# Side-chain substitutions at an antibody interface with a UPF0301 protein

The target was the UPF0301 protein NCTC9601_00103 from Enterobacteriaceae, represented by a sequence that may be a single domain.

Target sequence: MNLQHHFLIAMPALQDPIFRRSVVYICEYNDEGAMGIIINKPLENLQVEGILEKLKIVPEPRNPEIRLDKPVMLGGPLAEDRGFILHTPPSDFSSSIRISDNTVITTSRDVLETLGTDRQPGNVLVALGYSSWEKGQLEQEIFR

Starting antibody Fv: VH: QVQLVQSGAEVKKPGSSVKVSCKASGYTSTNDTDNWVRQAPGQGLEWMGRVYPQNGKTDYAEKFKKRVTITADKSTSTAYMELSSLRSEDTAVYYCARFRILRFHLQYWGQGTLVTVSS VL: EIVLTQSPDFQSVTPKEKVTITCSANSALLAVYWYQQKPDQSPKLWVHGTKARASGVPSRFSGSGSGTDFTLTINSLEAEDAATYYCHHTEDPLQTFGGGTKVEIK

A model of the two together, with the target as the first chain:
């Protein structure tokens, strides 16, 4: 069974509060375990433009039709200060992984420099942090 | 279990080139980059550059940009670092390391290859 | 280019005492990564994402910090902790290490 490119919907009764009522996109699934990003849990009072301001990134040239007040998601408890940008192809960014026909994940700073400009990729979702499972752990959690 | 095994130690003359290999086993991910880090005797770690094996894209530290070539051969799971125009200050242990793009760190390291540059 | 400055370069510490290692960046970073290296060995990932201990790292190690200033702390030094510690940033394709901090048992 390969869960890569799948969405997992966690039940409310799960032990870990961070995963209650979460939708997790599985980005990596192999013999060493799994890695995923929660995509439906907004961080309180943090928007994309706030990330850009913290990193001193100024969109140039600014396209005013592109909104930067979208929420940033809590992707998981690991590396909460690191960003994952989900978007659609195409992309020539430094650290991009094509997960499916319609989904790219980028972790390099260069994608952030395009946000708010005409160079921005489509359907952008920004998350901070990720979730990880050891071999067999995700399967045990799913089938409870 | 992932292993990175590097080629053996080398002794080189100034002005020559060296090419160090790094073979991976037990590792099947193509979403990582092959990185090279060197360490001169008694000194710190110094990142030299990387290659993205899916497309051959490279990024080099400015210090090495004109002398280093980093490549990957997907069919043999082997990465290479070639450093030209060697000088005595290039005497160092050279490490290969795999950077996990989705984890943001150098997770797997080779055993190191001592390169000695002397006349 | 992002420069990481570690301090101190070297410390000799009595067993069971606290060790503090700092890493300062010339630009704000989201996170740093710490590596432990013992003599004649390859570096090992020790702390990732500023705070998270790698598998098998004892709980006496802790990482902290944000922005430009980061710290690795050994709460109560053990003999096996004698090593050199490096901080590392990975926020753009060009990576750099700090200069290292050598920790010895007094």
């Amino acid at each position: 069974m390969n869960l890569q490119h799948h969405f997992l919907i966690a039940m409310p009764a799960l032990q870990d509060p961070i995963f209650r009522r979460s939708v997790v996109y599985i980005c990596e699934y192999n013999d060493e375990g799994a890695m995923g990003i929660i995509i439906n849990k907004p961080l309180e009072n943090l928007q994309v433009e706030g990330i850009l301001e913290k990193l001193k990134i100024v969109p140039e040239p600014r396209n005013p039709e592109i909104r930067l007040d979208k929420p940033v998601m809590l992707g998981g408890p690991l590396a909460e200060d690191r960003g994952f940008i989900l978007h659609t192809p195409p992309s020539d960014f430094s650290s991009s992984i094509r997960i499916s026909d319609n989904t790219v994940i980028t972790t390099s700073r260069d994608v952030l420099e395009t946000l708010g400009t005409d160079r921005q990729p489509g359907n952008v979702l920004v998350a901070l942090g990720y979730s990880s499972w050891e071999k067999g752990q995700l399967e045990q959690e799913i089938f409870r | 279990q992932v292993q990175l095994v590097q080629s053996g130690a080398e002794v080189k003359k100034p002005g020559s080139s060296v090419k160090v290999s790094c073979k991976a086993s037990g590792y099947t991910s193509t979403n990582d980059t092959d990185n090279w880090v060197r360490q001169a005797p008694g000194q710190g770690l110094e990142w030299m550059g990387r290659v993205y094996p899916q497309n051959g894209k490279t990024d080099y530290a400015e210090k090495f940009k004109k002398r280093v070539t980093i490549t990957a051969d997907k069919s043999t799971s082997t990465a290479y670092m070639e450093l030209s125009s060697l000088r005595s200050e290039d005497t160092a242990v050279y490490y290969c390391a795999r950077f996990r793009i989705l984890r943001f760190h150098l997770q797997y390291w080779g055993q190191g290859t001592l390169v000695t540059v002397s006349s | 280019e992002i420069v990481l400055t570690q301090s101190p370069d070297f410390q000799s510490v009595t067993p069971k005492e606290k060790v503090t290692i700092t890493c300062s960046a010339n630009s704000a970073l989201l996170a740093v990564y710490w590596y432990q290296q013992k003599p004649d060995q390859s570096p090992k990932l020790w702390v990732h994402g500023t705070k998270a201990r790698a598998s098998g790292v004892p709980s006496r190690f802790s990482g902290s910090g944000s922005g430009t200033d980061f710290t690795l702390t050994i709460n109560s030094l053990e003999a096996e902790d004698a090593a050199t510690y490096y901080c590392h940033h990975t926020e753009d394709p060009l990576q750099t290490f700090g200069g290292g901090t050598k920790v010895e048992i007094k």

The site spanned several strands and loops. It offered a hydrophobic patch (Met35, Phe84, Ile97), charged side chains (Glu28, Glu32, Arg82) and a serine-rich stretch from Ser91 to Ser96. At the outset, the heavy-chain CDR-H3 loop covered the patch and reached both glutamates, CDR-H2 lay against the serine-rich stretch, and light-chain residues gathered around target Arg82.

All structures and binding outcomes described here were predicted, and none was measured. Residues are numbered sequentially along each chain. Each variant was compared with the parent sequence, meaning the best design up to that point.

## Heavy-chain S29A+F104S

Heavy-chain S29A+F104S left predicted affinity essentially unchanged, and the parent sequence was kept. Heavy-chain Ser29 had only grazed target Glu28, and alanine made no lasting contact. Heavy-chain Phe104 had rested against target Arg82, Phe84 and Thr107, whereas serine kept only Arg82, adding a hydrogen bond to it. New hydrogen bonds here and elsewhere may have offset the lost packing.

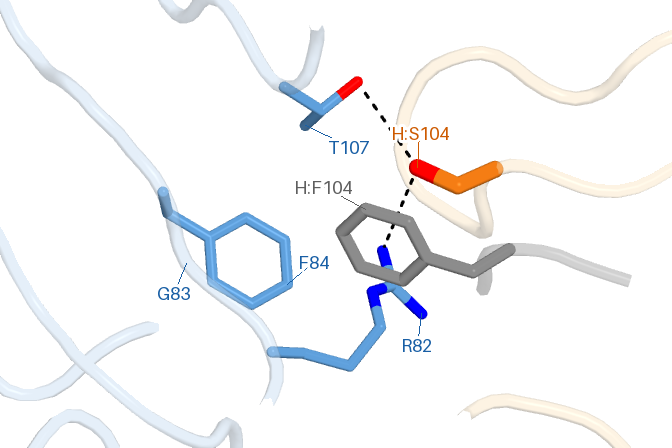
Heavy-chain F104S is shown near Arg82, Phe84 and Thr107, with the old side chain gray, the new one orange and target residues blue. Dashes in these pictures mark polar contacts in a single prediction; the text follows the consensus of the predictions, so the two can differ.

## Heavy-chain I101V + light-chain E91Y

Combining heavy-chain I101V with light-chain E91Y gave a poorer predicted binder. Heavy-chain Ile101 had packed against target Ser95 and Ile97, while light-chain Glu91 had no consistent partner. The variant could not be placed reliably on the target, and the effects of the two substitutions could not be separated.

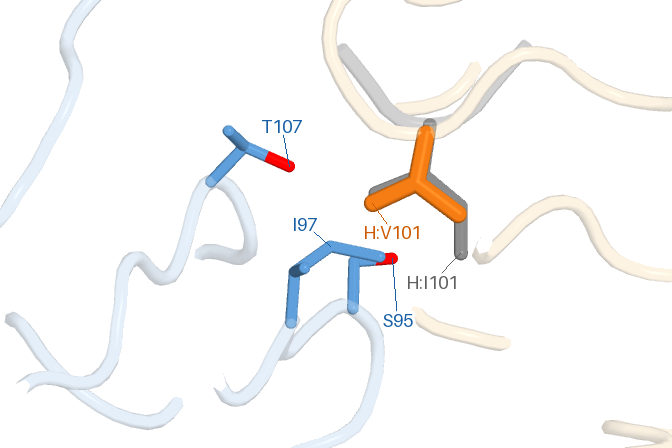
Heavy-chain I101V is shown with target Ser95, Ile97 and Thr107.

## Heavy-chain Q54N+K57Y

With heavy-chain Q54N+K57Y, predicted affinity was higher, and this variant became the parent sequence. In CDR-H2, Gln54 had made no stable contact, but the shorter asparagine hydrogen-bonded to the backbone of target Ser91 and Phe93. Heavy-chain Tyr57, like the lysine before it, only brushed target Ser94.

Heavy-chain Asn31 and Asn55 also gained hydrogen bonds to target Ser96 and Ser94, respectively, while light-chain Tyr33 lost its bond to target Arg82. A closer polar fit to the serine-rich stretch probably helped, although the gain belonged to the pair.

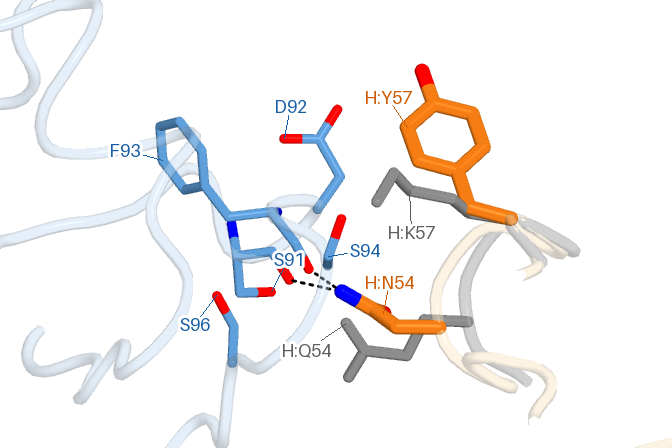
Heavy-chain Q54N+K57Y is shown with target Ser91, Phe93 and Ser94, the old binder laid onto the new pose.

## Heavy-chain R100H

The heavy-chain R100H variant was expected to be a weaker binder. Arginine at this CDR-H3 position had formed a salt bridge with target Glu28. Histidine still touched and hydrogen-bonded to that glutamate, but being shorter and mostly neutral, it presumably could not replace the charge pairing. Heavy-chain Gln107 and Tyr108 also lost their hydrogen bonds to target Glu32.

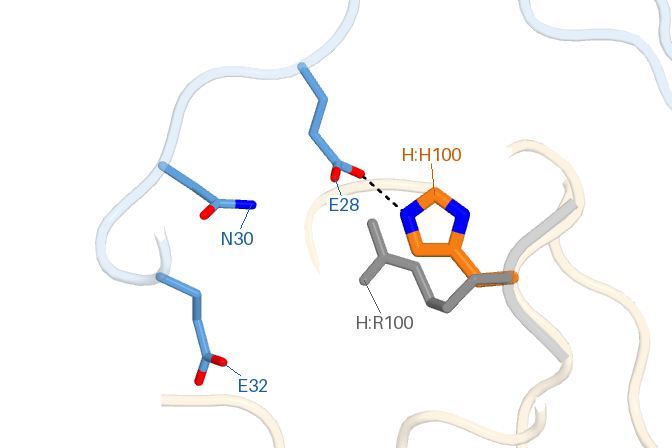
Heavy-chain R100H is shown with target Glu28, Asn30 and Glu32.

## Heavy-chain Q107Y+Y108H

Heavy-chain Q107Y+Y108H lowered predicted affinity. Both original CDR-H3 residues had hydrogen-bonded to target Glu32. Afterwards, heavy-chain Tyr107 merely lay against it, and His108 kept a hydrogen bond without the former packing. Heavy-chain Arg100 gained a salt bridge to the same glutamate, apparently too little to make up for these changes and for bonds lost along the serine-rich stretch.

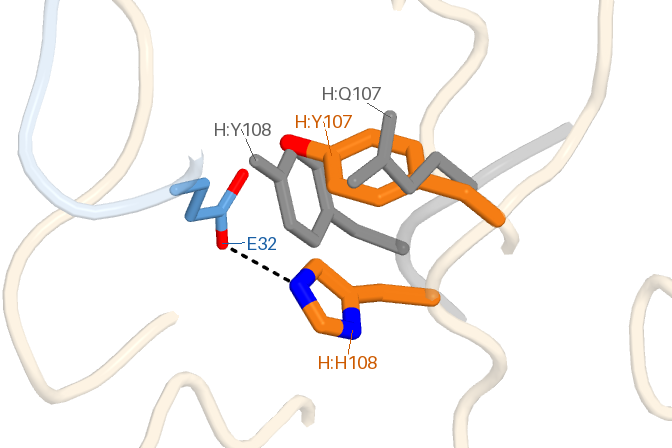
Heavy-chain Q107Y+Y108H is shown beside target Glu32.

## Heavy-chain N54L

Heavy-chain N54L produced a far poorer predicted binder, for which no reliable bound arrangement emerged. Leucine resembles asparagine in size, but its side chain cannot hydrogen-bond. Loss of the bonds to the backbone of target Ser91 and Phe93 was therefore a plausible cause.

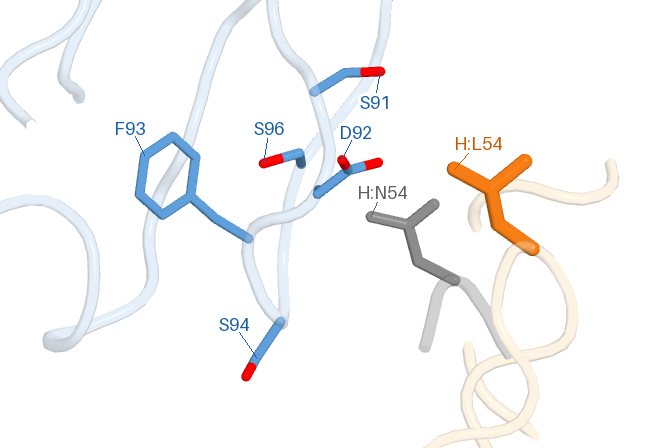
Heavy-chain N54L is shown with target Ser91, Asp92 and Phe93.

## Heavy-chain N54F

After heavy-chain N54F, predicted affinity was much lower. Where asparagine had held the target backbone, the aromatic ring found no steady contact. The hydrogen bonds from heavy-chain Asn31 and Asn55 to target Ser96 and Ser94 disappeared too, suggesting that these polar contacts depended on one another.

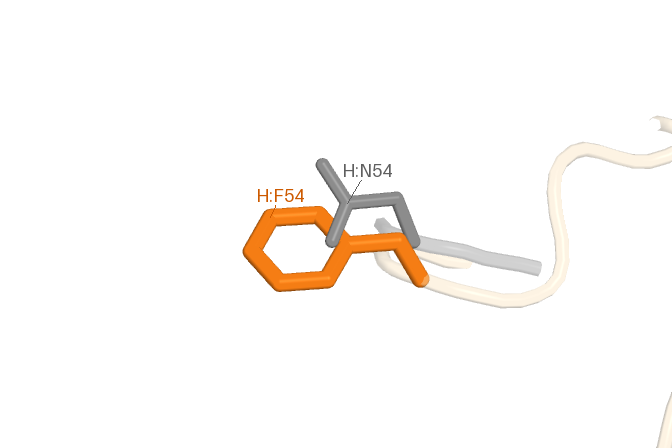
Heavy-chain N54F is shown with the old binder laid onto the new pose and no target residue close enough to draw.

## Heavy-chain N54V

The variant carrying heavy-chain N54V was expected to be a much weaker binder, and its position on the target was uncertain. Valine is compact but offers no side-chain partner for the backbone of target Ser91 and Phe93. Excess bulk thus seemed an insufficient explanation for the losses at this position.

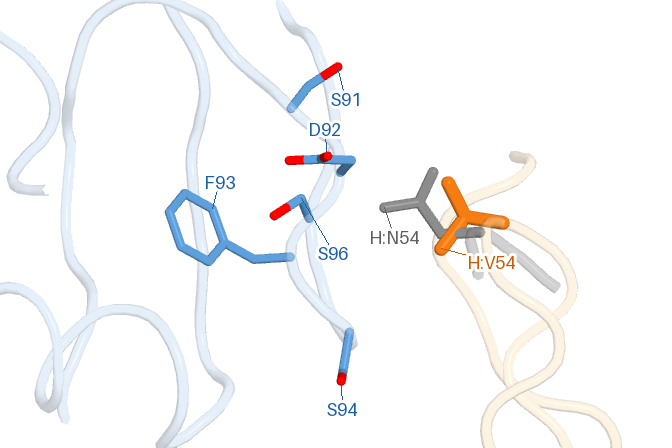
Heavy-chain N54V is shown with target Ser91, Asp92 and Phe93, the variant laid onto the earlier design's pose.

## Heavy-chain I101V

On its own, heavy-chain I101V made a poorer predicted binder. Isoleucine had packed against target Ser95, Ser96 and Ile97 while its backbone hydrogen-bonded to target Thr107. Valine, one carbon smaller, retained only the Ser95 and Ile97 contacts. The extra carbon may have helped seat CDR-H3 so that the backbone bond could form.

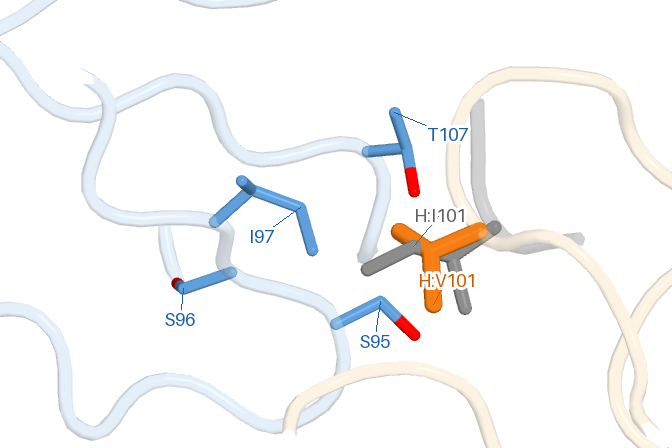
Heavy-chain I101V is shown with target Ser95, Ser96, Ile97 and Thr107.

## Light-chain D92R

Light-chain D92R sharply lowered predicted affinity. The CDR-L3 aspartate had only skimmed target Ser108 and Arg109, and arginine made no persistent contact, so direct contacts did not explain the size of the loss. Reversing the charge near target Arg109 may have turned attraction into repulsion.

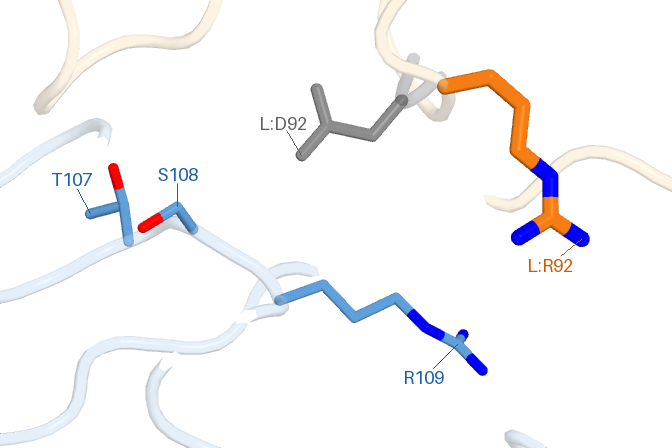
Light-chain D92R is shown with target Thr107, Ser108 and Arg109.

## Heavy-chain I101A + light-chain Y33K

Together, heavy-chain I101A and light-chain Y33K gave a far poorer predicted binder with no dependable placement. Alanine would remove most of the side chain that had met target Ser95, Ser96 and Ile97. Lysine would put a positive charge near target Arg82, which the tyrosine had lightly touched. Either could have contributed.

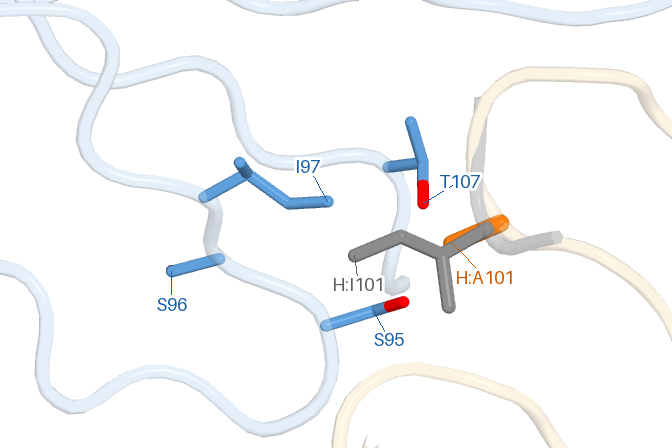
Heavy-chain I101A is shown with target Ser95, Ser96, Ile97 and Thr107.

## Heavy-chain N54S

With heavy-chain N54S, predicted affinity was far lower. Serine did not maintain the contacts with target Ser91 and Phe93, and heavy-chain Asn31 and Asn55 again lost hydrogen bonds. Polarity alone appeared insufficient. Taken with the glutamine, leucine, phenylalanine and valine results, this suggested a preference for an amide at asparagine's particular reach.

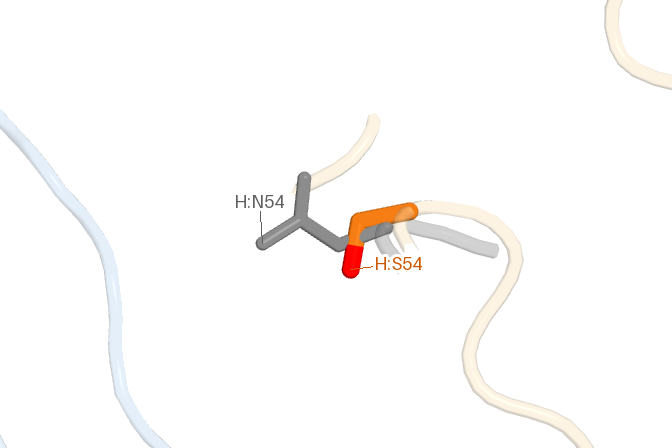
Heavy-chain N54S is shown with the old binder laid onto the new pose and no target residue near enough to draw.

## Heavy-chain Y52N

The heavy-chain Y52N variant was expected to be a stronger binder and became the parent sequence. The CDR-H2 tyrosine had leaned on target Ser94, whereas asparagine hydrogen-bonded to the backbone of target Ser94 and Ser96. A small amide, able to donate and accept hydrogen bonds, probably suited this accessible backbone better than a ring.

The surrounding network shifted as well. Heavy-chain Asn31 traded its bond to target Ser96 for one to Glu28, and heavy-chain Arg50 gained one to target Ser94. Heavy-chain Asn54 and Asn55 lost their respective bonds to target Phe93 and Ser94.

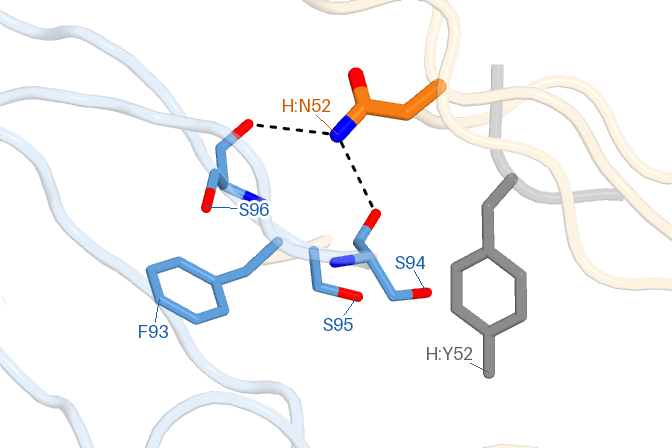
Heavy-chain Y52N is shown with target Phe93, Ser94, Ser95 and Ser96.

## Heavy-chain T33W

Heavy-chain T33W yielded a much poorer predicted binder. Threonine in CDR-H1 had scarcely reached target Ser94, and tryptophan packed against it. However, heavy-chain Asn31, Arg50 and Asn52 lost hydrogen bonds to target Glu28, Ser95 and Ser96, respectively. The bulky indole probably disturbed its polar neighbours.

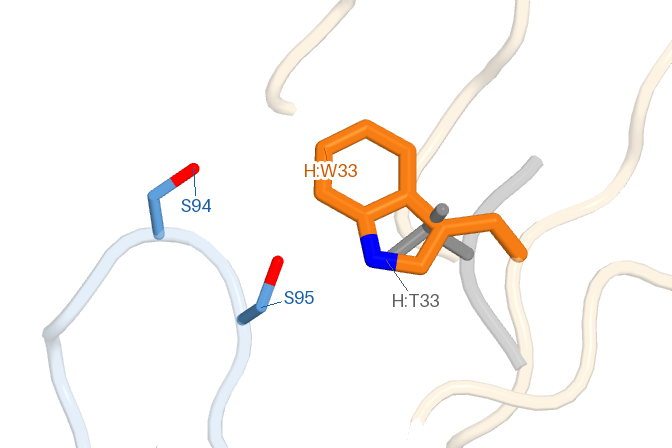
Heavy-chain T33W is shown with target Ser94 and Ser95.

## Heavy-chain T33W+R100H

For heavy-chain T33W+R100H, predicted affinity was much lower. Tryptophan lay against target Ser94 and Ser95, and heavy-chain Arg50 lost its hydrogen bonds to both. Histidine again replaced the salt bridge to target Glu28 with a hydrogen bond and packing. Each substitution had been unfavorable alone, and combining them brought no rescue.

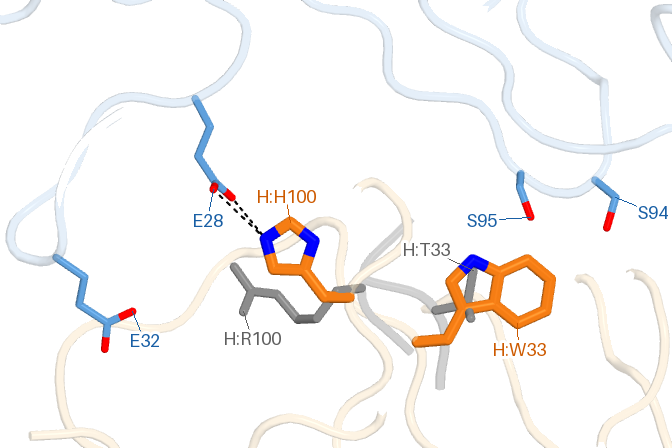
Heavy-chain T33W+R100H is shown with target Glu28, Glu32, Ser94 and Ser95.

## Heavy-chain F104G

Heavy-chain F104G left predicted affinity about the same and was not carried forward. Glycine gave up the ring's packing against target Arg82, Phe84 and Thr107, keeping only a glancing contact with Arg82. New contacts between heavy-chain Asn55 and target Asp92 may have compensated. As in the earlier serine variant, the ring appeared dispensable.

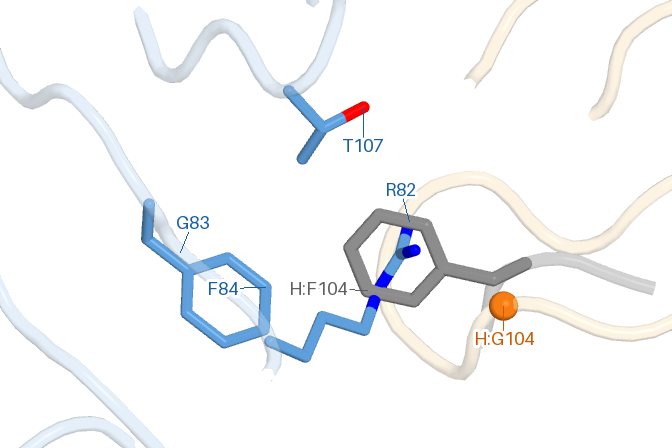
Heavy-chain F104G is shown with target Arg82, Phe84 and Thr107.

## The resulting design and the target's preferences

The best design carried heavy-chain Y52N+Q54N+K57Y. It was a far better predicted binder than the starting Fv, and its interface was modelled with confidence.

Final sequence: VH: QVQLVQSGAEVKKPGSSVKVSCKASGYTSTNDTDNWVRQAPGQGLEWMGRVNPNNGYTDYAEKFKKRVTITADKSTSTAYMELSSLRSEDTAVYYCARFRILRFHLQYWGQGTLVTVSS VL: EIVLTQSPDFQSVTPKEKVTITCSANSALLAVYWYQQKPDQSPKLWVHGTKARASGVPSRFSGSGSGTDFTLTINSLEAEDAATYYCHHTEDPLQTFGGGTKVEIK

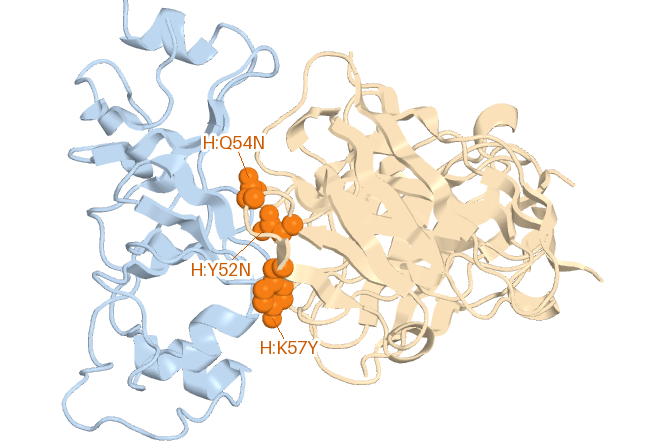
The whole final complex is shown with the target pale blue, the binder pale orange and the side chains that differ from the start as orange spheres.

Along the target's serine-rich stretch, the predictions favored short amides in CDR-H2, with asparagine at heavy-chain positions 52 and 54. In the final complex, heavy-chain Asn55 held the backbone of target Ser91 and Phe93, so the value of its neighbour Asn54 may have lain partly in shaping the loop. Heavy-chain Tyr57 packed against target Phe93 and Ser94, although its contribution was never isolated.

In CDR-H3, the predictions favored Arg100 opposite target Glu28, a full-sized Ile101 against target Ser95 and Ile97, and the Gln107 and Tyr108 pair near target Glu32. Heavy-chain Leu102 covered the hydrophobic patch and heavy-chain Arg103 also paired with target Glu28, but neither was varied. Light-chain Tyr33, Thr90 and Glu91 supplied polar and acidic partners for target Arg82.

The predictions disfavored tryptophan at heavy-chain position 33, hydrophobic residues or serine at 54, histidine at 100, smaller side chains at 101, and arginine at light-chain position 92. Heavy-chain position 104 tolerated the loss of its ring. Overall, they favored well-placed hydrogen bonds and complementary charges over added bulk.